Target, a DUF982 domain-containing protein from Pseudaminobacter manganicus: MNRLQFFSSVRVSRGSGHPVEDIENVAEALAFLREWPVGRRGPVYRCAFNCCSAAMAMQMTAEEARKSFTGFARITGLLVDSGTPPLPVGREAKPGTLAH

Starting binder: SVEESLKEILELLEELAEEGKTKPPEKIEDVFKAFVKLINKATELAKEAGSRRLARILFKEIFKALKEALKNYDDEEEKEEFKIFFKEMVKD

Here is the predicted structure of the unmutated complex.
Amino acid sequence: MNRLQFFSSVRVSRGSGHPVEDIENVAEALAFLREWPVGRRGPVYRCAFNCCSAAMAMQMTAEEARKSFTGFARITGLLVDSGTPPLPVGREAKPGTLAH
Amino acid sequence: SVEESLKEILELLEELAEEGKTKPPEKIEDVFKAFVKLINKATELAKEAGSRRLARILFKEIFKALKEALKNYDDEEEKEEFKIFFKEMVKD
């Protein structure tokens, strides 16, 4: 019944020495974003914050907020990608970096 | 109404594409807010029309307008970051 619940959690890690966090709803995503260092709050951070805020105001769905938070986490290198297919050598973690 | 929603989307797409024609946006977040608004409207329209095909067509047009809006943006790293972020937003 909580319209702000994510269909699946977004798993994030702040790095060495920090536990993995399961972000399961919009309120938890906002709490995580509020703890993000002020000096690292660039445009992608603000977009994720705005999407999550819109979901809290019922102007976006929880799924749209989850996608925005996932994008933020991926760009900032936080994402523990639990939905990734088996990835031998040749994974696309950084696609499109070949200069042409 | 499907027709009214489509017209509104097309008008917003035109506005988004024009914002970057003469100079880079001052706050890239404003371009992104317009993008998110368009994605929401296109999703609702496609749901109302019962057509995932329509959703994909509209998303392609929105992404095209976004690329035009950021055409003069100098920061290649931020443009790449936005491409990754937008892909997450349109993932099904």
């Amino acid at each position: 019944m909580n319209r702000l619940q994510f269909f699946s959690s977004v798993r994030v890690s702040r790095g060495s020495g920090h536990p993995v966090e399961d972000i399961e709803n919009v309120a938890e995503a906002l709490a995580f974003l509020r703890e993000w260092p002020v000096g690292r709050r660039g445009p992608v951070y603000r977009c994720a914050f705005n999407c999550c805020s819109a979901a809290m105001a019922m102007q976006m769905t929880a799924e749209e907020a989850r996608k925005s938070f996932t994008g933020f986490a991926r760009i900032t290198g936080l994402l523990v990608d639990s939905g990734t297919p088996p990835l031998p050598v040749g994974r696309e973690a950084k696609p499109g970096t070949l200069a042409h | 109404s499907v027709e009214e929603s489509l017209k509104e989307i097309l008008e917003l797409l035109e506005e988004l594409a024009e914002e970057g024609k003469t100079k880079p946006p001052e706050k890239i977040e404003d371009v992104f807010k317009a993008f998110v608004k368009l994605i929401n409207k296109a999703t609702e329209l496609a749901k109302e029309a019962g057509s995932r095909r329509l959703a994909r067509i509209l998303f392609k047009e929105i992404f095209k307008a976004l690329k035009e809006a950021l055409k003069n943006y100098d920061d290649e790293e931020e443009k790449e970051e936005f491409k990754i972020f937008f892909k997450e937003m349109v993932k099904d």

All structures and outcomes here come from computation, and none has been checked by experiment.

## Variant 1

What follows from swapping the binder's Ile28 (helix 2) to Met and Phe82 (helix 4) to Ser?

Prediction: Binding is expected to be about as strong as at the start. Both original side chains rest on target Pro43, while neither replacement keeps a steady contact and the binder sits differently. The contacts do not explain the tie, and the starting design stays.

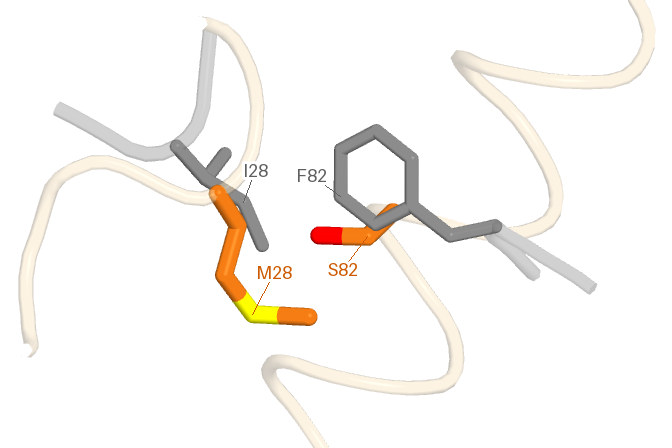
Phe82 to Ser and Ile28 to Met on the new pose, with old side chains gray, new ones orange and no target residue (blue in close-ups) near enough to draw. These views use one predicted model apiece and draw its polar contacts as dashes; only those that persist from model to model count as bonds in the text.

## Variant 2

How does the binder fare with Glu29 (helix 2) to Tyr and Phe85 (helix 4) to Tyr?

Prediction: This is expected to be a weaker binder, with no reliable placement on the target. Glu29 had a salt bridge to target Arg46, and Phe85 lay among target Val44, Cys47, Ala48, Ser68, Gly71, Phe72 and Ile75. Losing the charge or burying a hydroxyl could each be responsible.

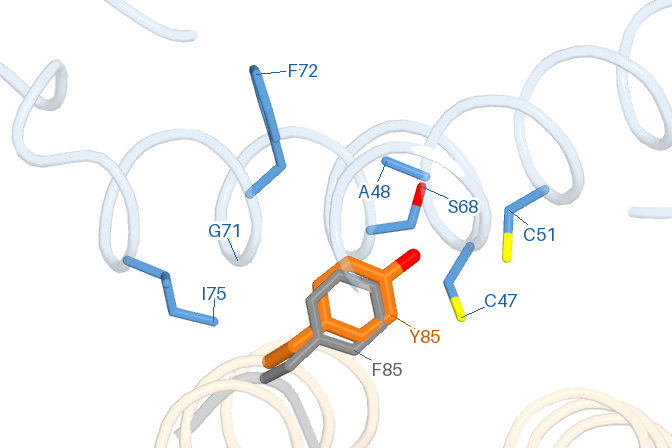
Phe85 to Tyr on the earlier pose, near target Cys47, Ser68, Phe72 and Ile75.

## Variant 3

What about Ala42 (helix 2) to Val together with Phe82 to Met?

Prediction: A stronger binder is expected, and both swaps carry forward. Where Phe82 met only target Pro43, Met82 also reaches Val44 and Cys47, perhaps because a flexible chain follows this nonpolar surface better. Residue 42 has no steady target contact either way, though it may still contribute.

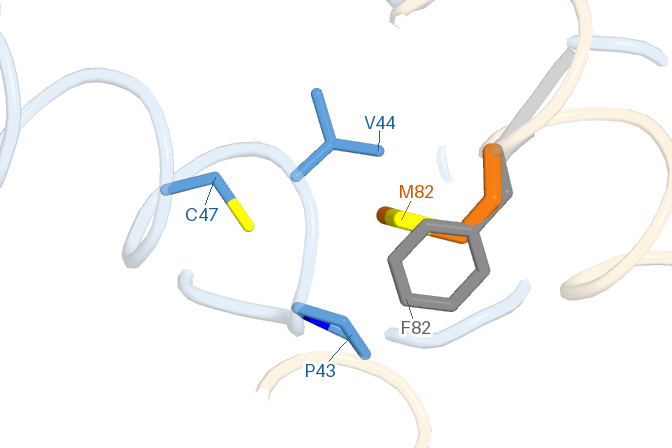
Phe82 to Met on the new pose, with target Pro43, Val44 and Cys47.

## Variant 4

What does Ile28 to Pro do to the best design so far?

Prediction: The variant is expected to be a weaker binder. Pro28 still touches target Pro43, and binder Glu29 gains packing against target Arg46. The cost may instead lie in proline's rigid backbone or shorter reach.

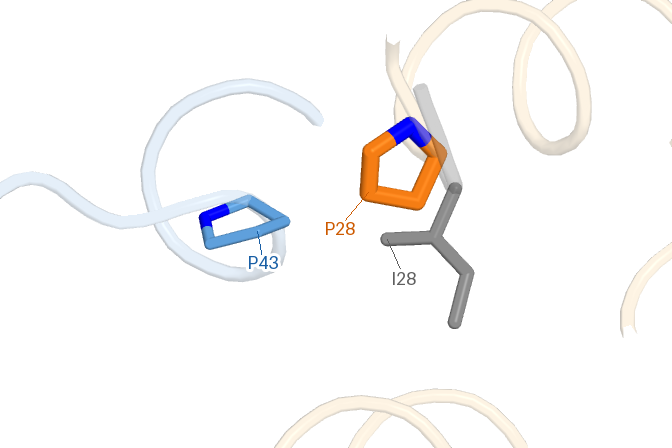
Ile28 to Pro beside target Pro43.

## Variant 5

How does Glu78 to His, in helix 4, affect binding?

Prediction: Expect a much weaker binder. Glu78 lay against target Pro43, whereas the His variant has no dependable pose. Glutamate's flexible stem or its charge may matter here.

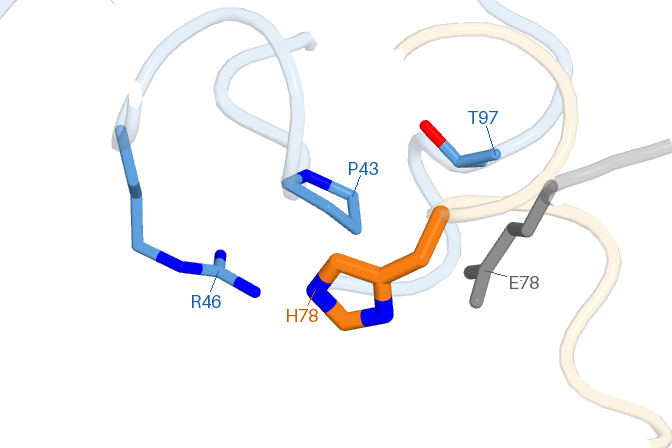
Glu78 to His on the earlier pose, near target Pro43, Arg46 and Thr97.

## Variant 6

What happens with Phe85 to Leu?

Prediction: This swap is expected to give a stronger binder and is kept. Leu85 retains target Cys47, Ser68 and Gly71 but gives up Val44, Ala48 and Ile75. Meanwhile, binder Asn40 gains a hydrogen bond to target Glu64, and binder Glu29 and Glu81 pack against target Arg46 and Val44, respectively. The smaller side chain may let both helices settle more snugly.

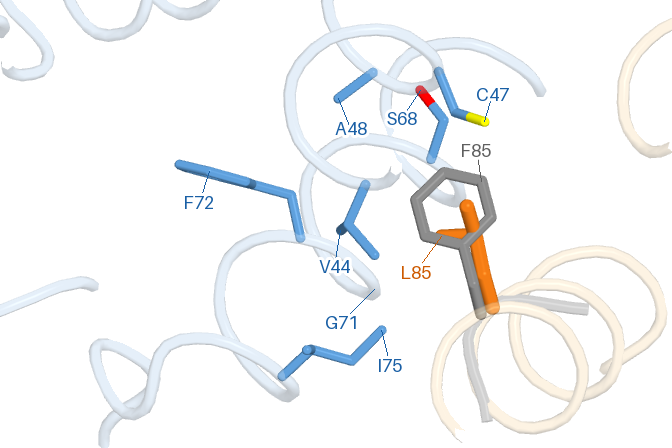
Phe85 to Leu among target Val44, Cys47, Ser68, Gly71 and Ile75.

## Variant 7

And if Leu85 goes to Asn?

Prediction: Expected binding is roughly unchanged. The polar Asn85 loses leucine's contacts with target Cys47, Ser68 and Gly71, and the binder adopts another pose. Why this costs so little is unclear. Leu85 stays.

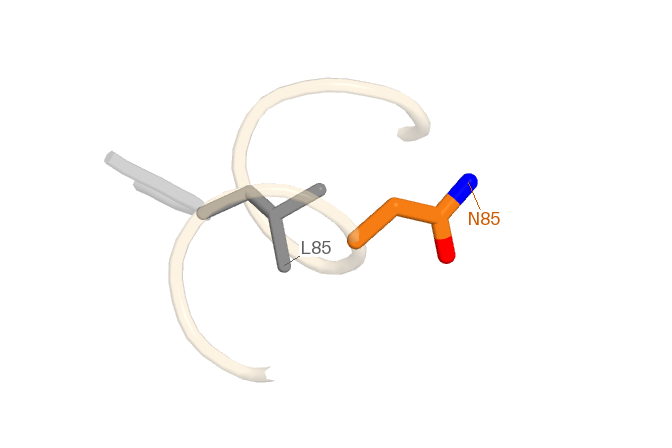
Leu85 to Asn on the new pose, with no target residue close enough to show.

## Variant 8

What comes of pairing Ile28 to Pro with Asn40 (helix 2) to Asp?

Prediction: The pair is expected to make a far weaker binder. Pro28 keeps its contact with target Pro43, but Asp40 replaces the hydrogen bond to target Glu64 with a close approach of negative charges. Binder Glu88 also stops packing on target Lys67. Repulsion may add to proline's earlier cost, though Asp40 is not tested alone.

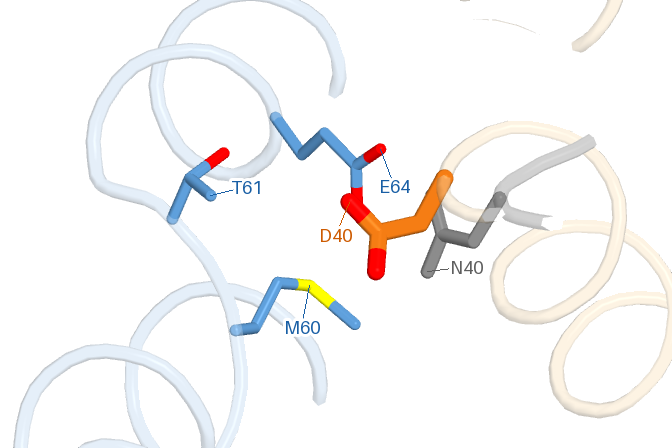
Asn40 to Asp near target Met60, Thr61 and Glu64.

## Variant 9

Does Asp92 to Trp, in the binder's terminal loop, make a difference?

Prediction: A far weaker binder is expected. Neither side chain has a steady target contact, yet the pose changes. Local contacts offer no explanation.

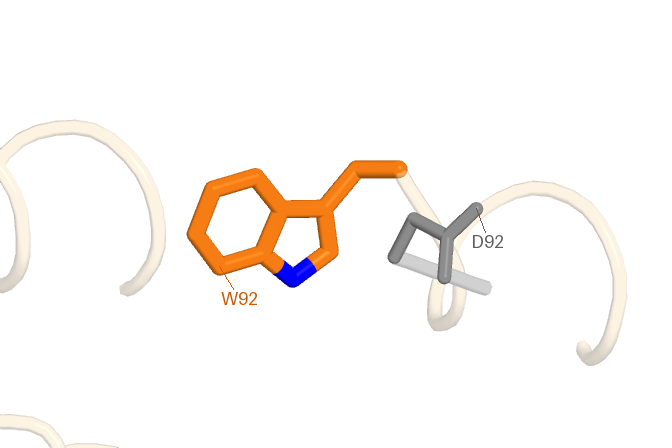
Asp92 to Trp on the new pose, with no target residue within drawing range.

## Variant 10

How does Ile28 to Val compare with the best design so far?

Prediction: It is expected to be a much weaker binder. The shorter Val28 loses target Pro43 and the pose shifts. Binder Asn40, Glu81 and Glu88 lose their respective contacts with target Glu64, Val44 and Lys67, suggesting that isoleucine's reach helps seat the whole binder.

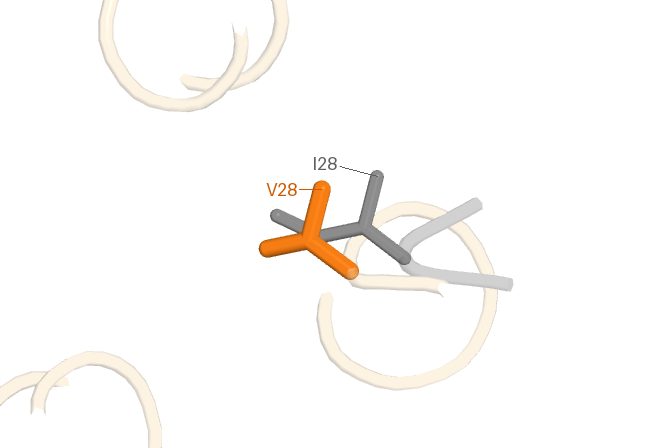
Ile28 to Val on the new pose, with no target residue near enough to appear.

## Variant 11

What is the effect of Lys33 (helix 2) to Met with Glu81 (helix 4) to Gln?

Prediction: The result is expected to be a stronger binder, so both swaps join the best design so far. Lys33 had no steady contact, whereas Met33 lies against target Cys47, Asn50 and Cys51. Gln81 keeps glutamate's contacts with target Val44 and Ile75, while binder Glu88 lets go of target Lys67. Added packing and the removal of a charge beside nonpolar residues could both help.

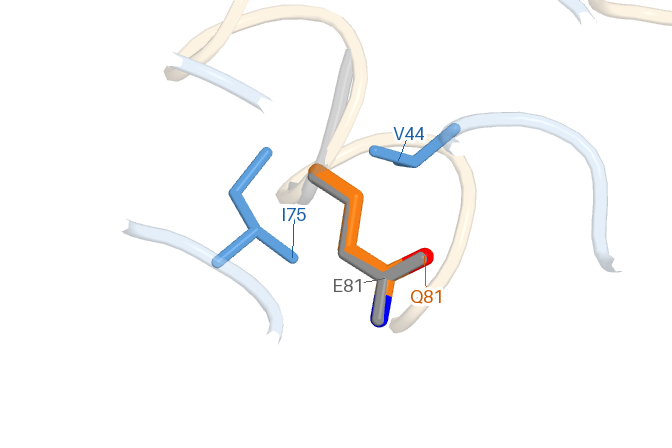
Glu81 to Gln beside target Val44 and Ile75.

## Variant 12

Where do Leu85 to Ile and Lys91 (terminal loop) to Trp lead?

Prediction: Together they are expected to yield a much weaker binder. Ile85 loses target Cys47, Ser68 and Gly71, and Trp91 loses the backbone hydrogen bond to target Lys67. The pose shifts, and binder Asn40 no longer hydrogen-bonds to target Glu64. Either isoleucine's branching near the backbone or tryptophan's bulk might be the cause.

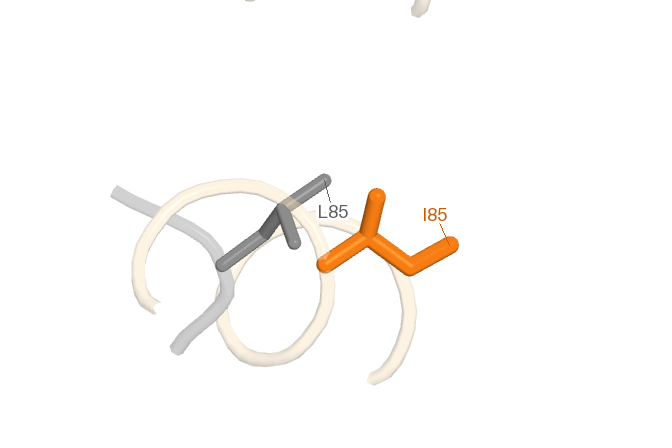
Leu85 to Ile on the new pose, with no target residue close enough to draw.

## Variant 13

What if Asn40 to Asp comes with Asp92 to Pro?

Prediction: Little change in binding is expected, and neither swap is kept. Asp40 again trades its hydrogen bond for a like charge near target Glu64, while Pro92, like Asp92, only grazes target Lys67. Contact with target Val44 passes from binder Gln81 to Leu85. Any repulsion seems tolerable here, or is offset by Pro92.

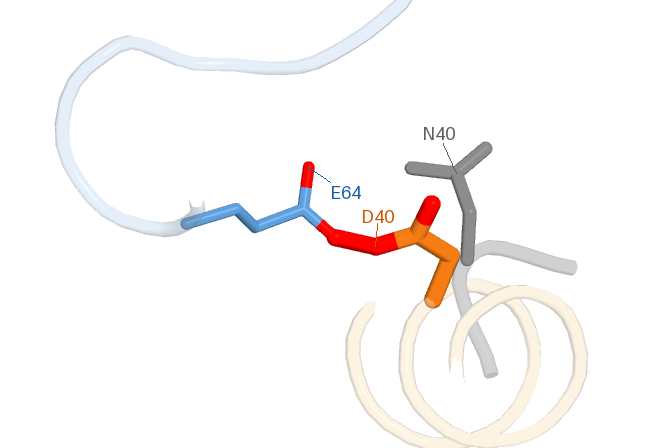
Asn40 to Asp next to target Glu64.

## Variant 14

How do Glu78 to Lys and Lys91 to Tyr play out?

Prediction: This variant is expected to be a weaker binder. In a changed pose, Lys78 leaves target Pro43 and Tyr91 lacks the backbone hydrogen bond to target Lys67. Removing Lys91's positive charge from beside target Arg74 apparently cannot compensate, but the swaps' effects are not separable.

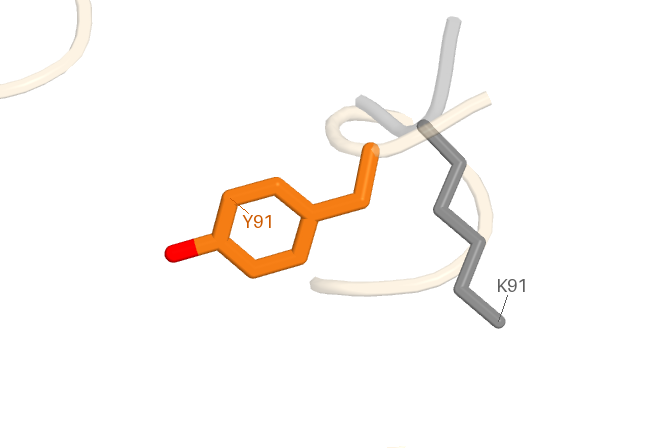
Lys91 to Tyr on the new pose, with no target residue near enough to show.

## Variant 15

What does Glu88 to Tyr, in helix 4, bring?

Prediction: The outcome is expected to be a far weaker binder. Glu88 packed against target Thr70 and Gly71 and formed a salt bridge with Arg74. Tyr88 keeps none of this and the binder sits elsewhere, so the charge pair probably helps anchor it.

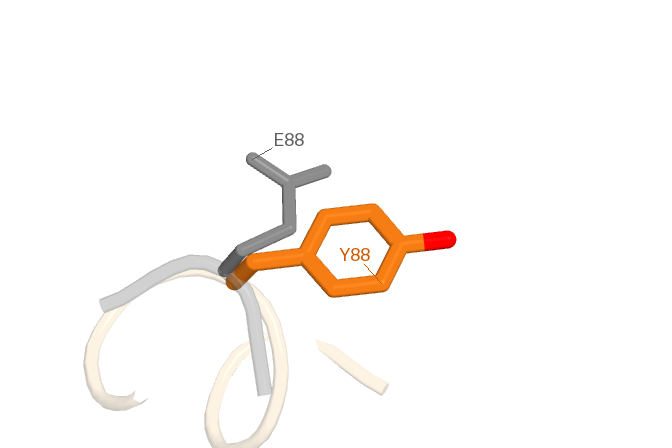
Glu88 to Tyr on the new pose, with no target residue in drawing range.

## Variant 16

What results from Phe32 (helix 2) to Leu plus Glu78 to Leu?

Prediction: Expect a much weaker binder. Leu32 keeps target Cys47 and adds Pro43, Leu78 still touches Pro43, and binder Ile84 gains target Arg74. However, binder Val36, Asn40 and Met82 lose their respective links to target Met60, Glu64 and Pro43. These losses may outweigh the gains, though neither swap can be singled out.

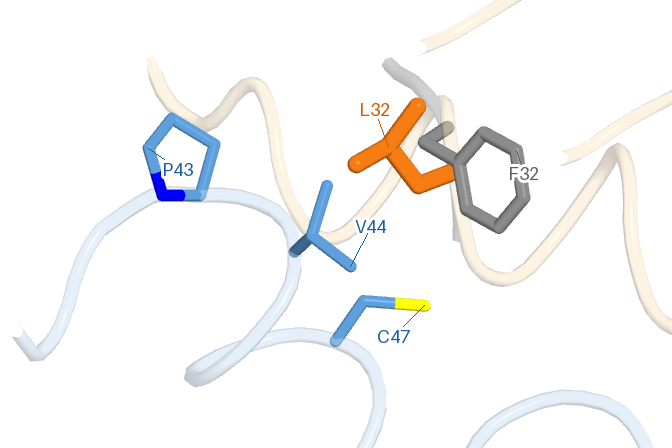
Phe32 to Leu near target Pro43, Val44 and Cys47.

## What the target wants

The best design overall is variant 11, carrying Lys33 to Met, Ala42 to Val, Glu81 to Gln, Phe82 to Met and Phe85 to Leu. It is expected to be a far stronger binder than the starting design.

Final sequence: SVEESLKEILELLEELAEEGKTKPPEKIEDVFMAFVKLINKVTELAKEAGSRRLARILFKEIFKALKEALKNYDDEEEKEQMKILFKEMVKD

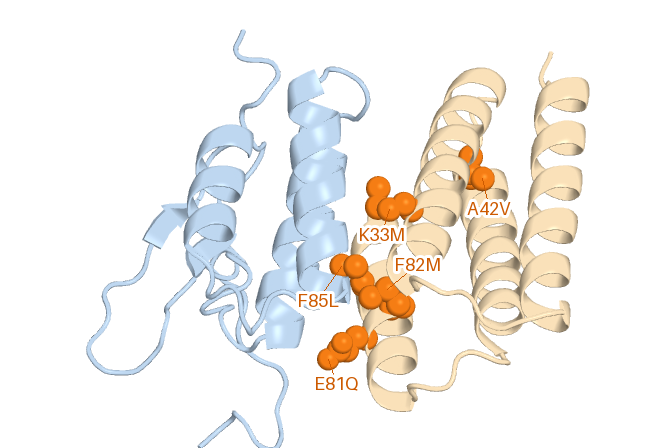
The final complex, with the target pale blue, the binder pale orange and changed side chains as orange spheres.

The predictions favor nonpolar side chains from helices 2 and 4 over the target's Pro43, Val44, Cys47 and Cys51. Binder position 28 does best with isoleucine's reach, Phe32 covers target Cys47, and flexible methionines fit at 33 and 82, although each arrived with another swap. At 85, leucine is preferred to phenylalanine, while binder Gln81 and Ile84 cover target Ile75.

Around this patch, the favored design pairs binder Glu29 with target Arg46 and binder Glu88 with target Arg74. Binder Asn40 and the backbone of Lys91 hydrogen-bond to target Glu64 and Lys67, respectively. Glu78 is worth keeping, as every variant replacing it is predicted to bind more weakly.

The predictions argue against Pro or Val at binder position 28, His at 78, Tyr at 88 and Trp at 92. Aromatics at 91 and Tyr or Ile at 85 are also suspect, but appear only in paired swaps.